User: What chemical problem does this site on a DUF47 family protein from Nitrososphaerota pose for a minibinder?

Reply: The site is mostly helical, with hydrophobic side chains interspersed among acidic and basic ones. A binder has to cover the greasy parts while accommodating the charges beside them. All structures and outcomes here are computed rather than measured, with each mutation's effect inferred from a prediction of the interface.

User: Here is the target: MKKYIIGATDVKIITLGLSIYREALLETARRFLSGYNVSHELKEAIHREVQALEELLSKMSPDSEFVLTSPDKETRSILMSGCRVFSEVFELVKSRLSEKVEKLDSKEIDYLEKRLKDLLESPVLLEA

And the starting binder: INKEKVKKKLKKIIEKASKNGDDDEVEKELEKEFEKFYKELEEAEKNDEDEETRTELKAVMILLVLAFFFLDGGLEKVEKKIKKLIKKLF

Structure prediction before any mutation:
């Protein structure tokens, strides 16, 4: 039995990433409803992903640590998806703010990038 | 299959979507790529493909989903959410 603890800061990163992913999945499904040429099976797959990540999110609180006890493959995949989504959108936000001549604090950027690197390389999220 | 080439293509599409907003041509391109890629992901799961392959397919799917999100102006929402997160952390 393996027990892992995700610290509160990392939980905030992951839960925000999952929240964005949820919204993005729902928007994708909405556009497919207006697109006649897309299969019902594809729409159902998107909704299954939303349901799975909502179930995991219901167990997490961004203000506290999250304990993983022998996490299965699906749970690890969903958590990794949250990290990946956050990583991608953080890069785009940094680029957008730079174009506006608006700077994020470099210490804050360095901190978040460090946390993301540790999460994306985490054996907890990469291993069974 | 050519995951790096697909990722580069999708990042270009995401940049177009983030700057141009809702564009019918970009949306059609995304729908085509999404359907194609979903079939590959589904087959990978059925064939019990190795974990590395499924992880890379999932990463590409995330990029596709984000591209659709940004067609709807999602980048402004995300910017606000990230700024709020930074205020909470610091």
């Amino acid at each position: 039995m393996k027990k892992y603890i995700i610290g509160a800061t990392d939980v905030k990163i992951i839960t925000l990433g999952l929240s964005i992913y949820r919204e993005a999945l729902l928007e994708t499904a909405r556009r497919f409803l207006s697109g006649y040429n897309v299969s019902h099976e594809l729409k159902e797959a998107i909704h299954r992903e939303v349901q799975a990540l909502e179930e995991l999110l219901s167990k997490m609180s961004p203000d506290s640590e999250f304990v993983l006890t022998s996490p299965d493959k699906e749970t690890r995949s969903i958590l990794m998806s949250g990290c990946r989504v956050f990583s991608e959108v953080f890069e785009l936000v940094k680029s957008r703010l730079s174009e506006k001549v608006e700077k994020l604090d470099s210490k804050e950027i360095d901190y978040l990038e460090k946390r993301l690197k540790d999460l994306l390389e985490s054996p907890v999220l990469l291993e069974a | 299959i050519n995951k790096e080439k697909v990722k580069k293509k999708l990042k270009k599409i995401i940049e177009k979507a983030s700057k141009n907003g809702d564009d019918d041509e970009v949306e059609k391109e995304l729908e085509k790529e999404f359907e194609k890629f979903y079939k590959e992901l589904e087959e990978a799961e059925k064939n019990d493909e190795d974990e590395e392959t499924r992880t890379e397919l999932k990463a590409v799917m995330i990029l596709l989903v984000l591209a659709f999100f940004f067609l709807d102006g999602g980048l402004e929402k995300v910017e606000k959410k990230i700024k709020k997160l930074i205020k909470k952390l610091f």

Treat that binder as the reference until a candidate beats it. What do D22P and F34V do to its predicted affinity?

Reply: Nothing meaningful; predicted affinity holds steady, and the reference stays. Binder D22, in a loop, gives up a salt bridge to target R31. On helix 2, F34 lies against target T28, F32, L42 and I46, while valine reaches only F32. Neither the bridge nor the full ring seems essential.

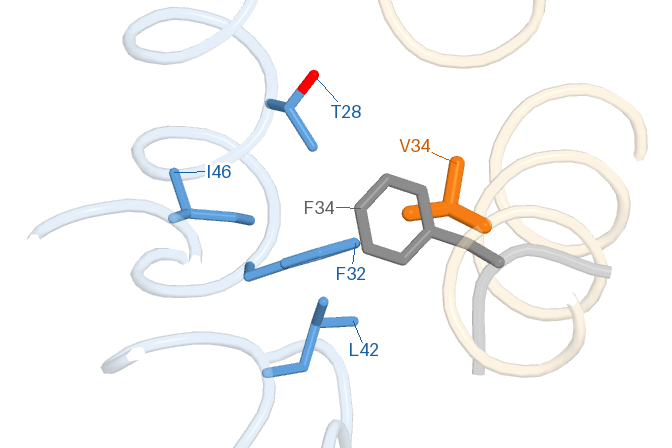
Binder F34V beside target T28, F32, L42 and I46, with the old side chain gray, the new one orange and target residues blue. In every panel, a dashed line is a polar contact in that particular model; only those that persist from model to model count as bonds in the text.

User: State how F68L with D72E alters the modelled interaction.

Reply: It leaves the modelled interaction essentially unaltered, so neither is kept. On helix 3, leucine retains F68's contact with target T28 but loses R31 and F32. The longer acid at 72 trades a salt bridge with target R30 for one with R31, and still sits near the like charge of target E27.

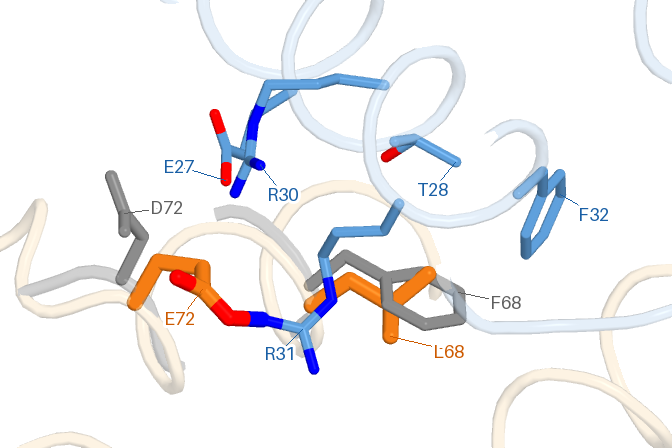
Binder D72E and F68L with target E27, T28, R30, R31 and F32.

User: How does predicted binding shift, if at all, with E51V and T55W?

Reply: Predicted binding doesn't shift appreciably, and the reference stands. Both are on helix 3. Position 51 only grazes target L126 either way. T55 just brushes target R84, whereas tryptophan rests on S77 and M80. Covering more surface here brings no evident reward.

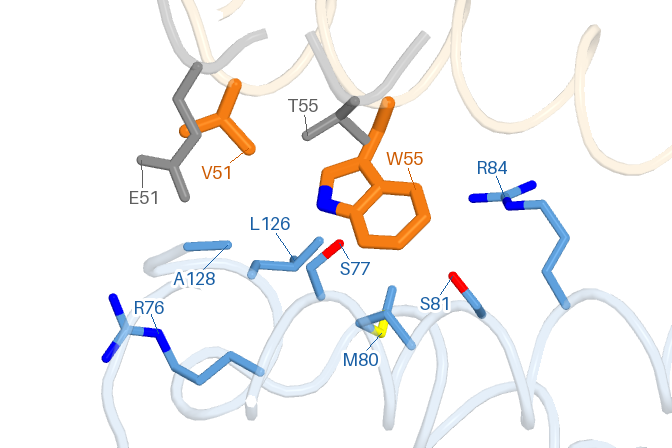
Binder T55W and E51V near target S77, M80, R84 and L126.

User: Should I expect E51R with K58M to boost binding?

Reply: No, expect no real change, so the reference remains. Binder R51 lies against target L126 and hydrogen-bonds to its backbone. Further along helix 3, methionine forfeits K58's salt bridge to target E49 and merely skims Y21 and S81. Gain and loss may cancel, or both may be minor.

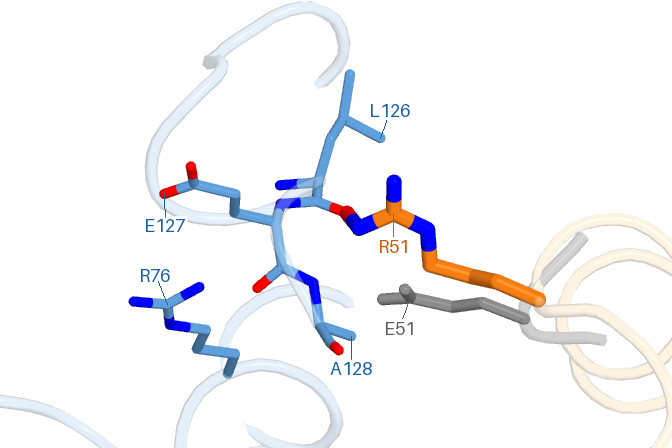
Binder E51R near target R76, L126, E127 and A128.

User: Describe the change in predicted affinity from F34I and L71M.

Reply: Predicted affinity holds steady, and both are set aside. Binder I34 keeps target F32 and L42 but lets go of T28 and I46. On helix 3, M71 has a fainter hold on target R31 than leucine does. Position 34 again appears to tolerate a smaller hydrophobic residue.

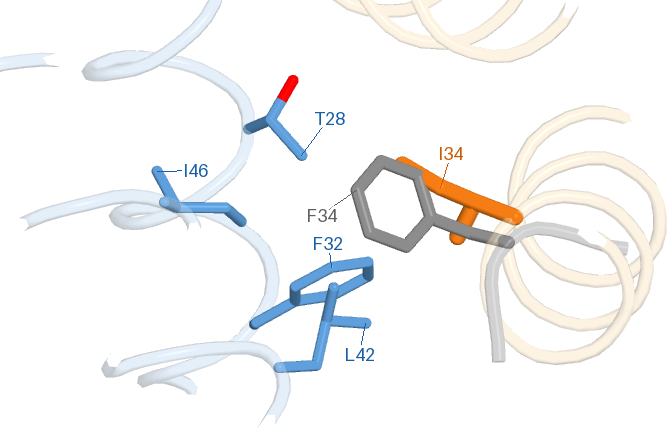
Binder F34I with target T28, F32, L42 and I46.

User: Judge I82V: does predicted binding drop?

Reply: No, predicted binding stays level, as does the reference. On helix 4, I82 nestles among target V89, F90 and V93. Valine, a carbon shorter, keeps only V93. Salt bridges appear elsewhere, including binder E51 to target K73, and might offset the loss.

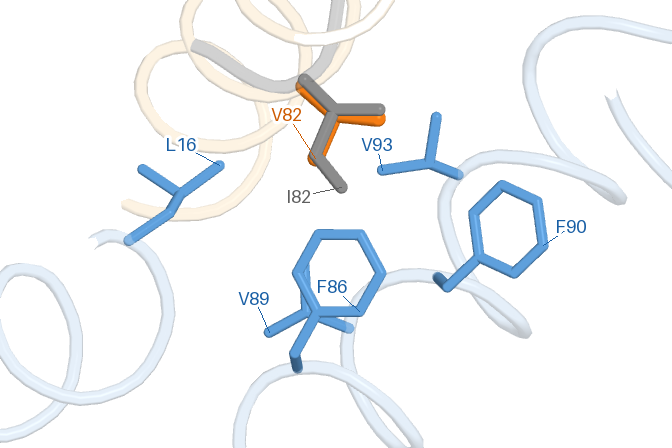
Binder I82V among target V89, F90 and V93.

User: What does F90Y do to predicted affinity?

Reply: It makes no meaningful difference to the prediction and isn't retained. The binder's terminal F90 leans on target E108 and Y111, while tyrosine only brushes E108. Neighbouring binder L89 swaps target T9 for L112, suggesting that this end can resettle at little cost.

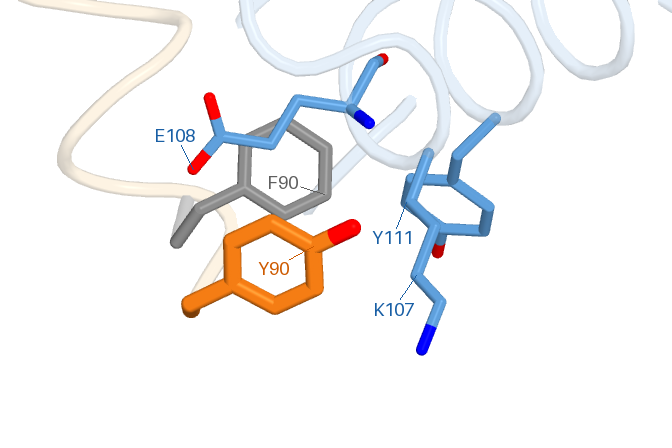
Binder F90Y beside target K107, E108 and Y111.

User: How do K19I and F70Q alter the modelled interaction?

Reply: The modelled interaction is enhanced, and this candidate becomes the reference. On helix 1, K19 grazes target E99; on helix 3, F70 rests on target L92. Neither replacement has a persistent partner here, so their own contacts don't explain the gain. Helix 4 may seat better, since binder L75 picks up target V89, I82 picks up F86, and K87 pairs with E108. Neither mutation can be credited alone.

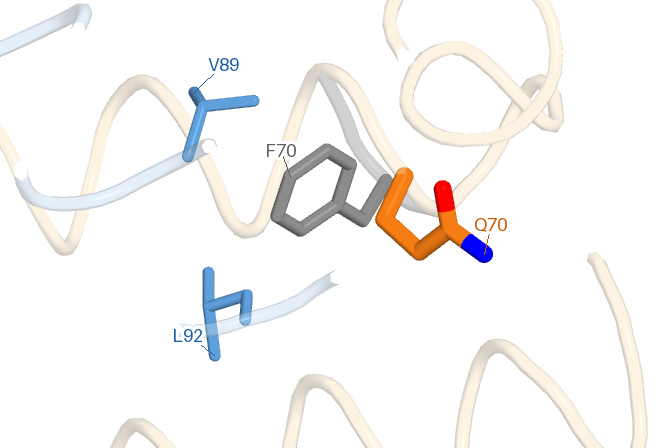
Binder F70Q near target V89 and L92.

User: Can you tell me how predicted binding shifts with K11P and E79D?

Reply: Predicted binding shifts downward, so the reference is unchanged. Binder K11 loses its salt bridge to target E91, and proline may also distort helix 1. On helix 4, E79 pairs with target R96 and K100 and touches L97, whereas the shorter aspartate contacts only V93. Either mutation could be responsible.

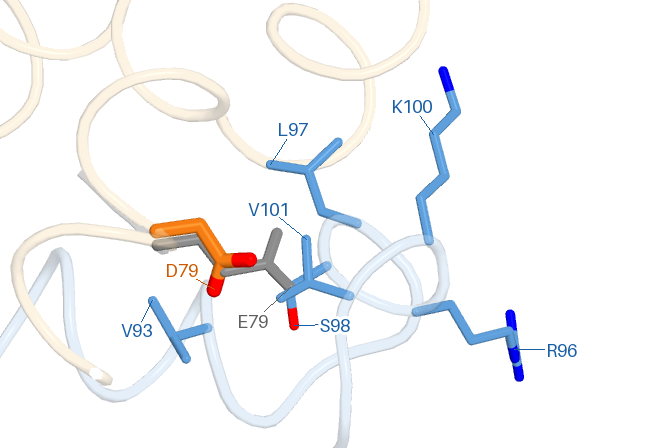
Binder E79D with target V93, R96, L97 and K100.

User: Should I expect a boost from K7Y with L75S?

Reply: No, expect a steep decline; both are discarded. Position 7, on helix 1, has no lasting target contact before or after. On helix 4, L75 sits against target V89, while serine instead hydrogen-bonds to R96. Binder K87 also loses its bridge to target E108. The lost hydrophobic contact is a plausible cause, though K7Y could contribute.

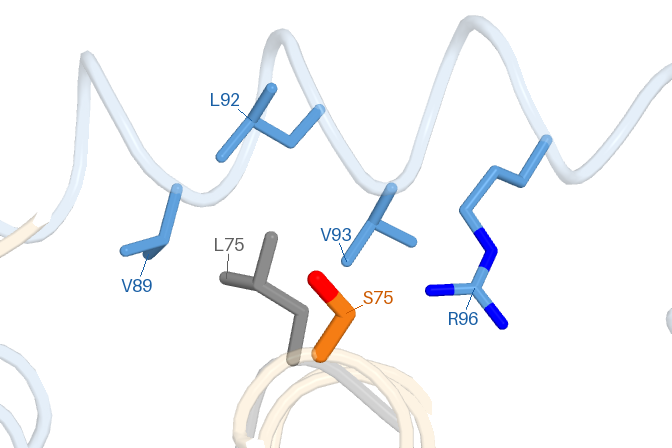
Binder L75S near target V89, L92, V93 and R96.

User: Describe how predicted affinity responds to V65H.

Reply: Predicted affinity rises, making this the new reference. On helix 3, V65 fits against target Y21, A24 and L25. Histidine preserves those contacts and extends to T28, forming a hydrogen bond. This single mutation earns the credit, probably because its ring covers the hydrophobic surface while offering a polar partner to the threonine.

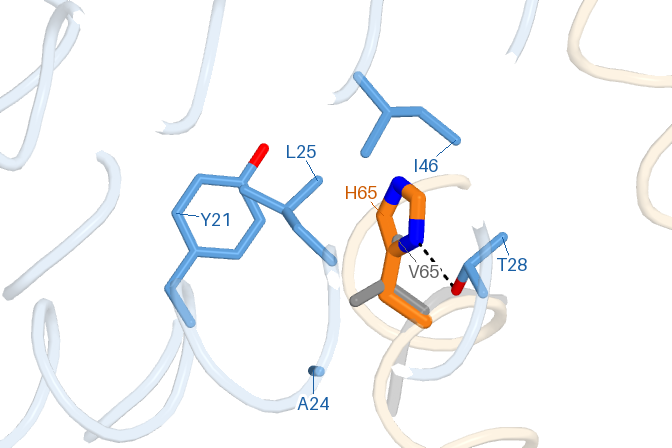
Binder H65, replacing valine, with target Y21, A24, L25, T28 and I46.

User: Judge K7S with Y38P: does modelled binding drop?

Reply: Yes, modelled binding drops, and the reference holds. Binder K7, which now brushes target E88, loses that touch as serine. Position 38 meets target L42 as either tyrosine or proline, so contacts explain little. Proline lacks a backbone NH and may unsettle helix 2.

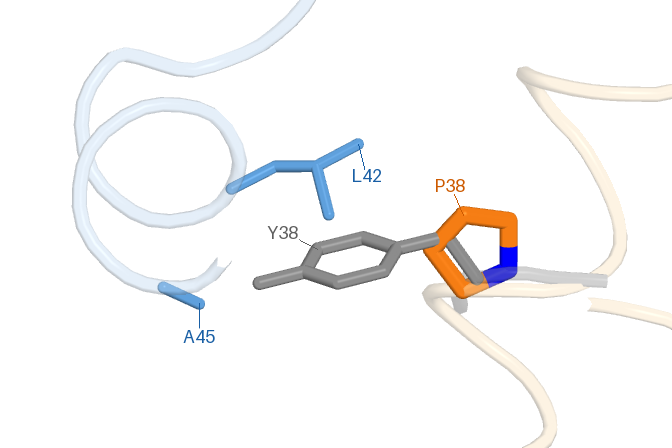
Binder Y38P beside target L42 and A45.

User: What do E27M and E42K do to predicted affinity?

Reply: They raise predicted affinity, and this candidate takes over as the reference. Both are on helix 2. Binder E27 forms a salt bridge with target R31; methionine stays against that arginine and also reaches F32. Binder E42 has no stable partner, while lysine lightly meets target E41, an opposite charge. Nearby, binder E31 gains target V38, and E35 hydrogen-bonds to the backbone of S39. Added hydrophobic contact and better-matched charge could both help.

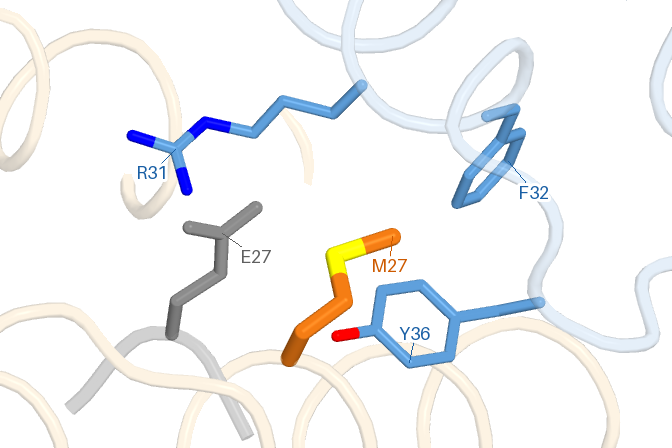
Binder E27M with target R31, F32 and Y36.

User: State how I62F with I86L alters the modelled interaction.

Reply: The modelled interaction is greatly diminished, so neither carries forward. On helix 3, I62 fits among target Y21, S81, R84 and V85. Phenylalanine abandons S81 and R84 for E88 and V89. On helix 4, leucine keeps I86's contacts with target E108 and L112 but loses L104 and Y111. Helix 2's recent gains with target F32, V38 and S39 also vanish, suggesting that a poor fit at either position spreads across the interface.

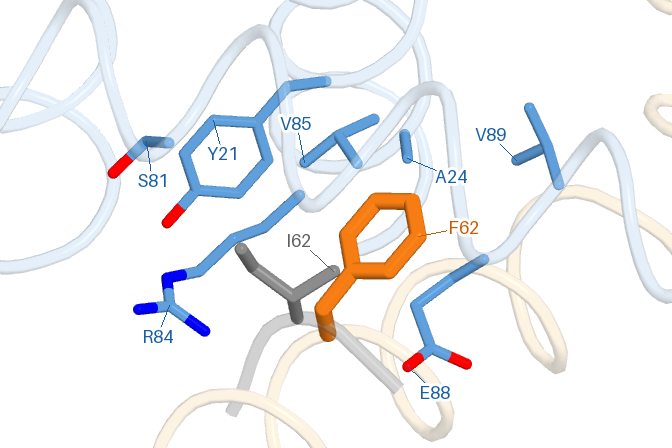
Binder I62F among target Y21, S81, R84, V85, E88 and V89.

User: Which way, if any, does predicted binding shift with E79A and K87Q?

Reply: Predicted binding shifts downward, leaving the reference in place. Alanine touches target V93 but cannot replace E79's salt bridge to R96. Later in helix 4, K87 pairs with target E108, lies along L104 and hydrogen-bonds to the backbone of K103; glutamine just skims E102. Both candidates that shorten binder E79 lose the R96 bridge and fare worse, though each carries another mutation.

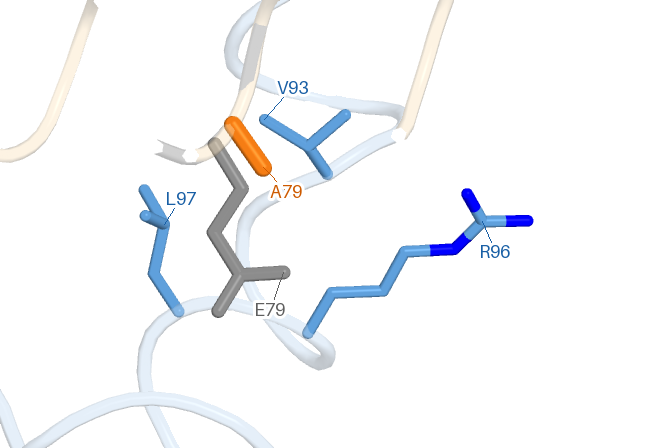
Binder E79A with target V93, R96 and L97.

User: Should I expect F69R to boost binding?

Reply: No, expect a sharp decline; the reference stays. On helix 3, F69 covers target I20, E23 and A24. Arginine offers only a salt bridge to E23, and binder D22 and M27 lose hold of target R31. The ion pair appears to be a poor substitute for a ring over this largely nonpolar patch.

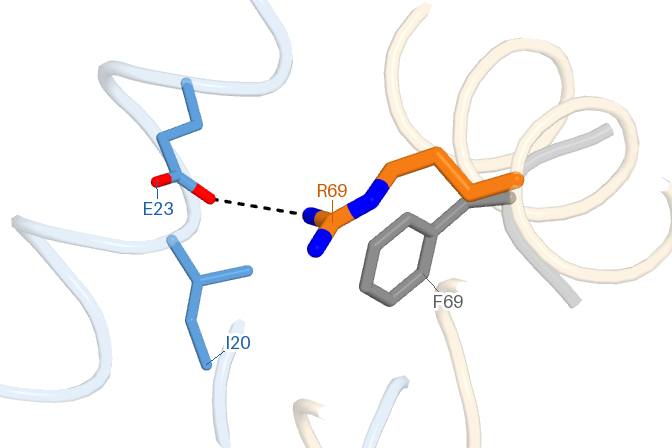
Binder F69R near target I20 and E23, with the old binder laid onto the new pose.

User: Describe the change in predicted affinity from E35R and L89S.

Reply: Predicted affinity falls, and neither is adopted. On helix 2, E35 touches target V38 and hydrogen-bonds to S39, including its backbone. Arginine turns instead to F32 and the backbone of N37. On helix 4, L89 lies against target T9 and Y111, while serine scarcely reaches T9 and K12. Either loss could account for the decline.

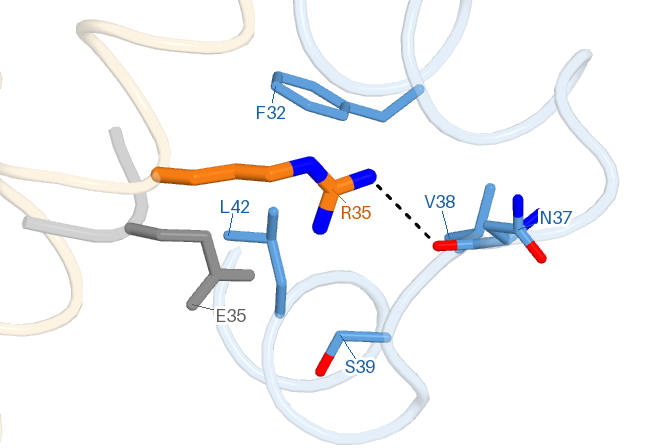
Binder E35R with target F32, N37, V38 and S39.

User: Judge K28N with L75F: does predicted binding drop?

Reply: Yes, predicted binding drops, so the reference is retained. Position 28, on helix 2, stays clear of the target. Binder L75 now rests on target L92 and V93, as does phenylalanine, so direct contacts don't explain the result. Binder Q70 loses a contact it has since made with L92, and K81 its bridge to target E23. The ring may crowd its neighbours, although K28N could also matter.

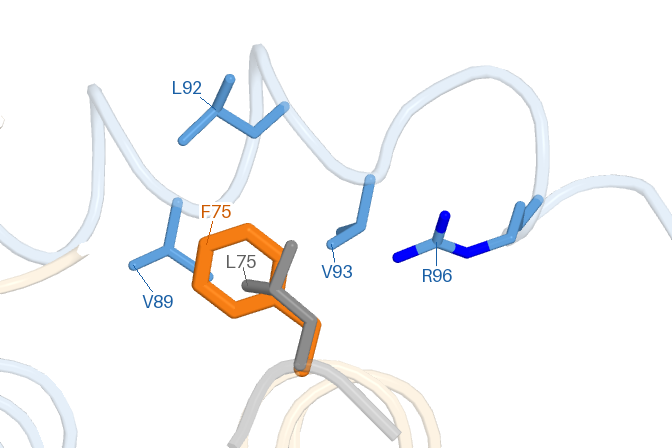
Binder L75F near target V89, L92, V93 and R96.

User: Which design comes out best overall?

Reply: The current reference, carrying K19I, E27M, E42K, V65H and F70Q. Its predicted binding is far better than the starting binder's, and its modelled interface is confident.

Its sequence: INKEKVKKKLKKIIEKASINGDDDEVMKELEKEFEKFYKELKEAEKNDEDEETRTELKAVMILLHLAFFQLDGGLEKVEKKIKKLIKKLF

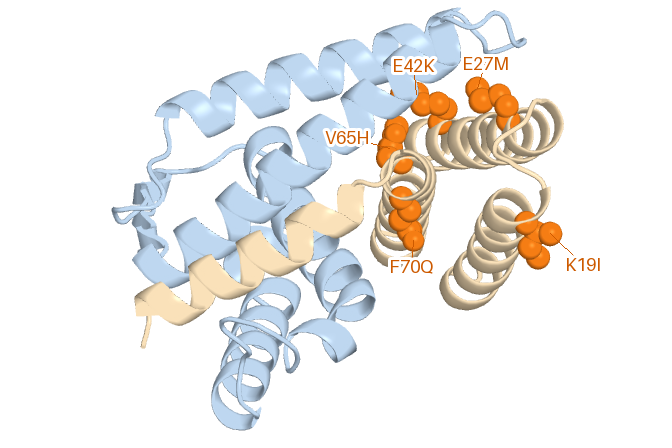
The whole final complex, with the target pale blue, the binder pale orange and side chains that differ from the start as orange spheres.

User: What does this target want from a binder?

Reply: The predictions favor well-fitted, mostly hydrophobic side chains on binder helices 3 and 4. The clearest evidence comes from single mutations: phenylalanine at 69 over target I20 and A24, and histidine at 65 against L25 with a hydrogen bond to T28.

Paired mutations give more tentative support to isoleucine at binder 62 and 86, leucine at 75 and 89, and methionine at 27 beside target R31 and F32. Among polar contacts, the predictions favor binder E79 with target R96, K87 with E108, and E35 with S39, along with lysine at 42 near target E41. Binder positions 34, 51, 55, 68, 82 and 90 look more forgiving, at least in the starting design.

The predictions argue against trading hydrophobic cover for a lone salt bridge or hydrogen bond, putting larger rings at 62 or 75, shortening E79, and placing proline within the binder's helices.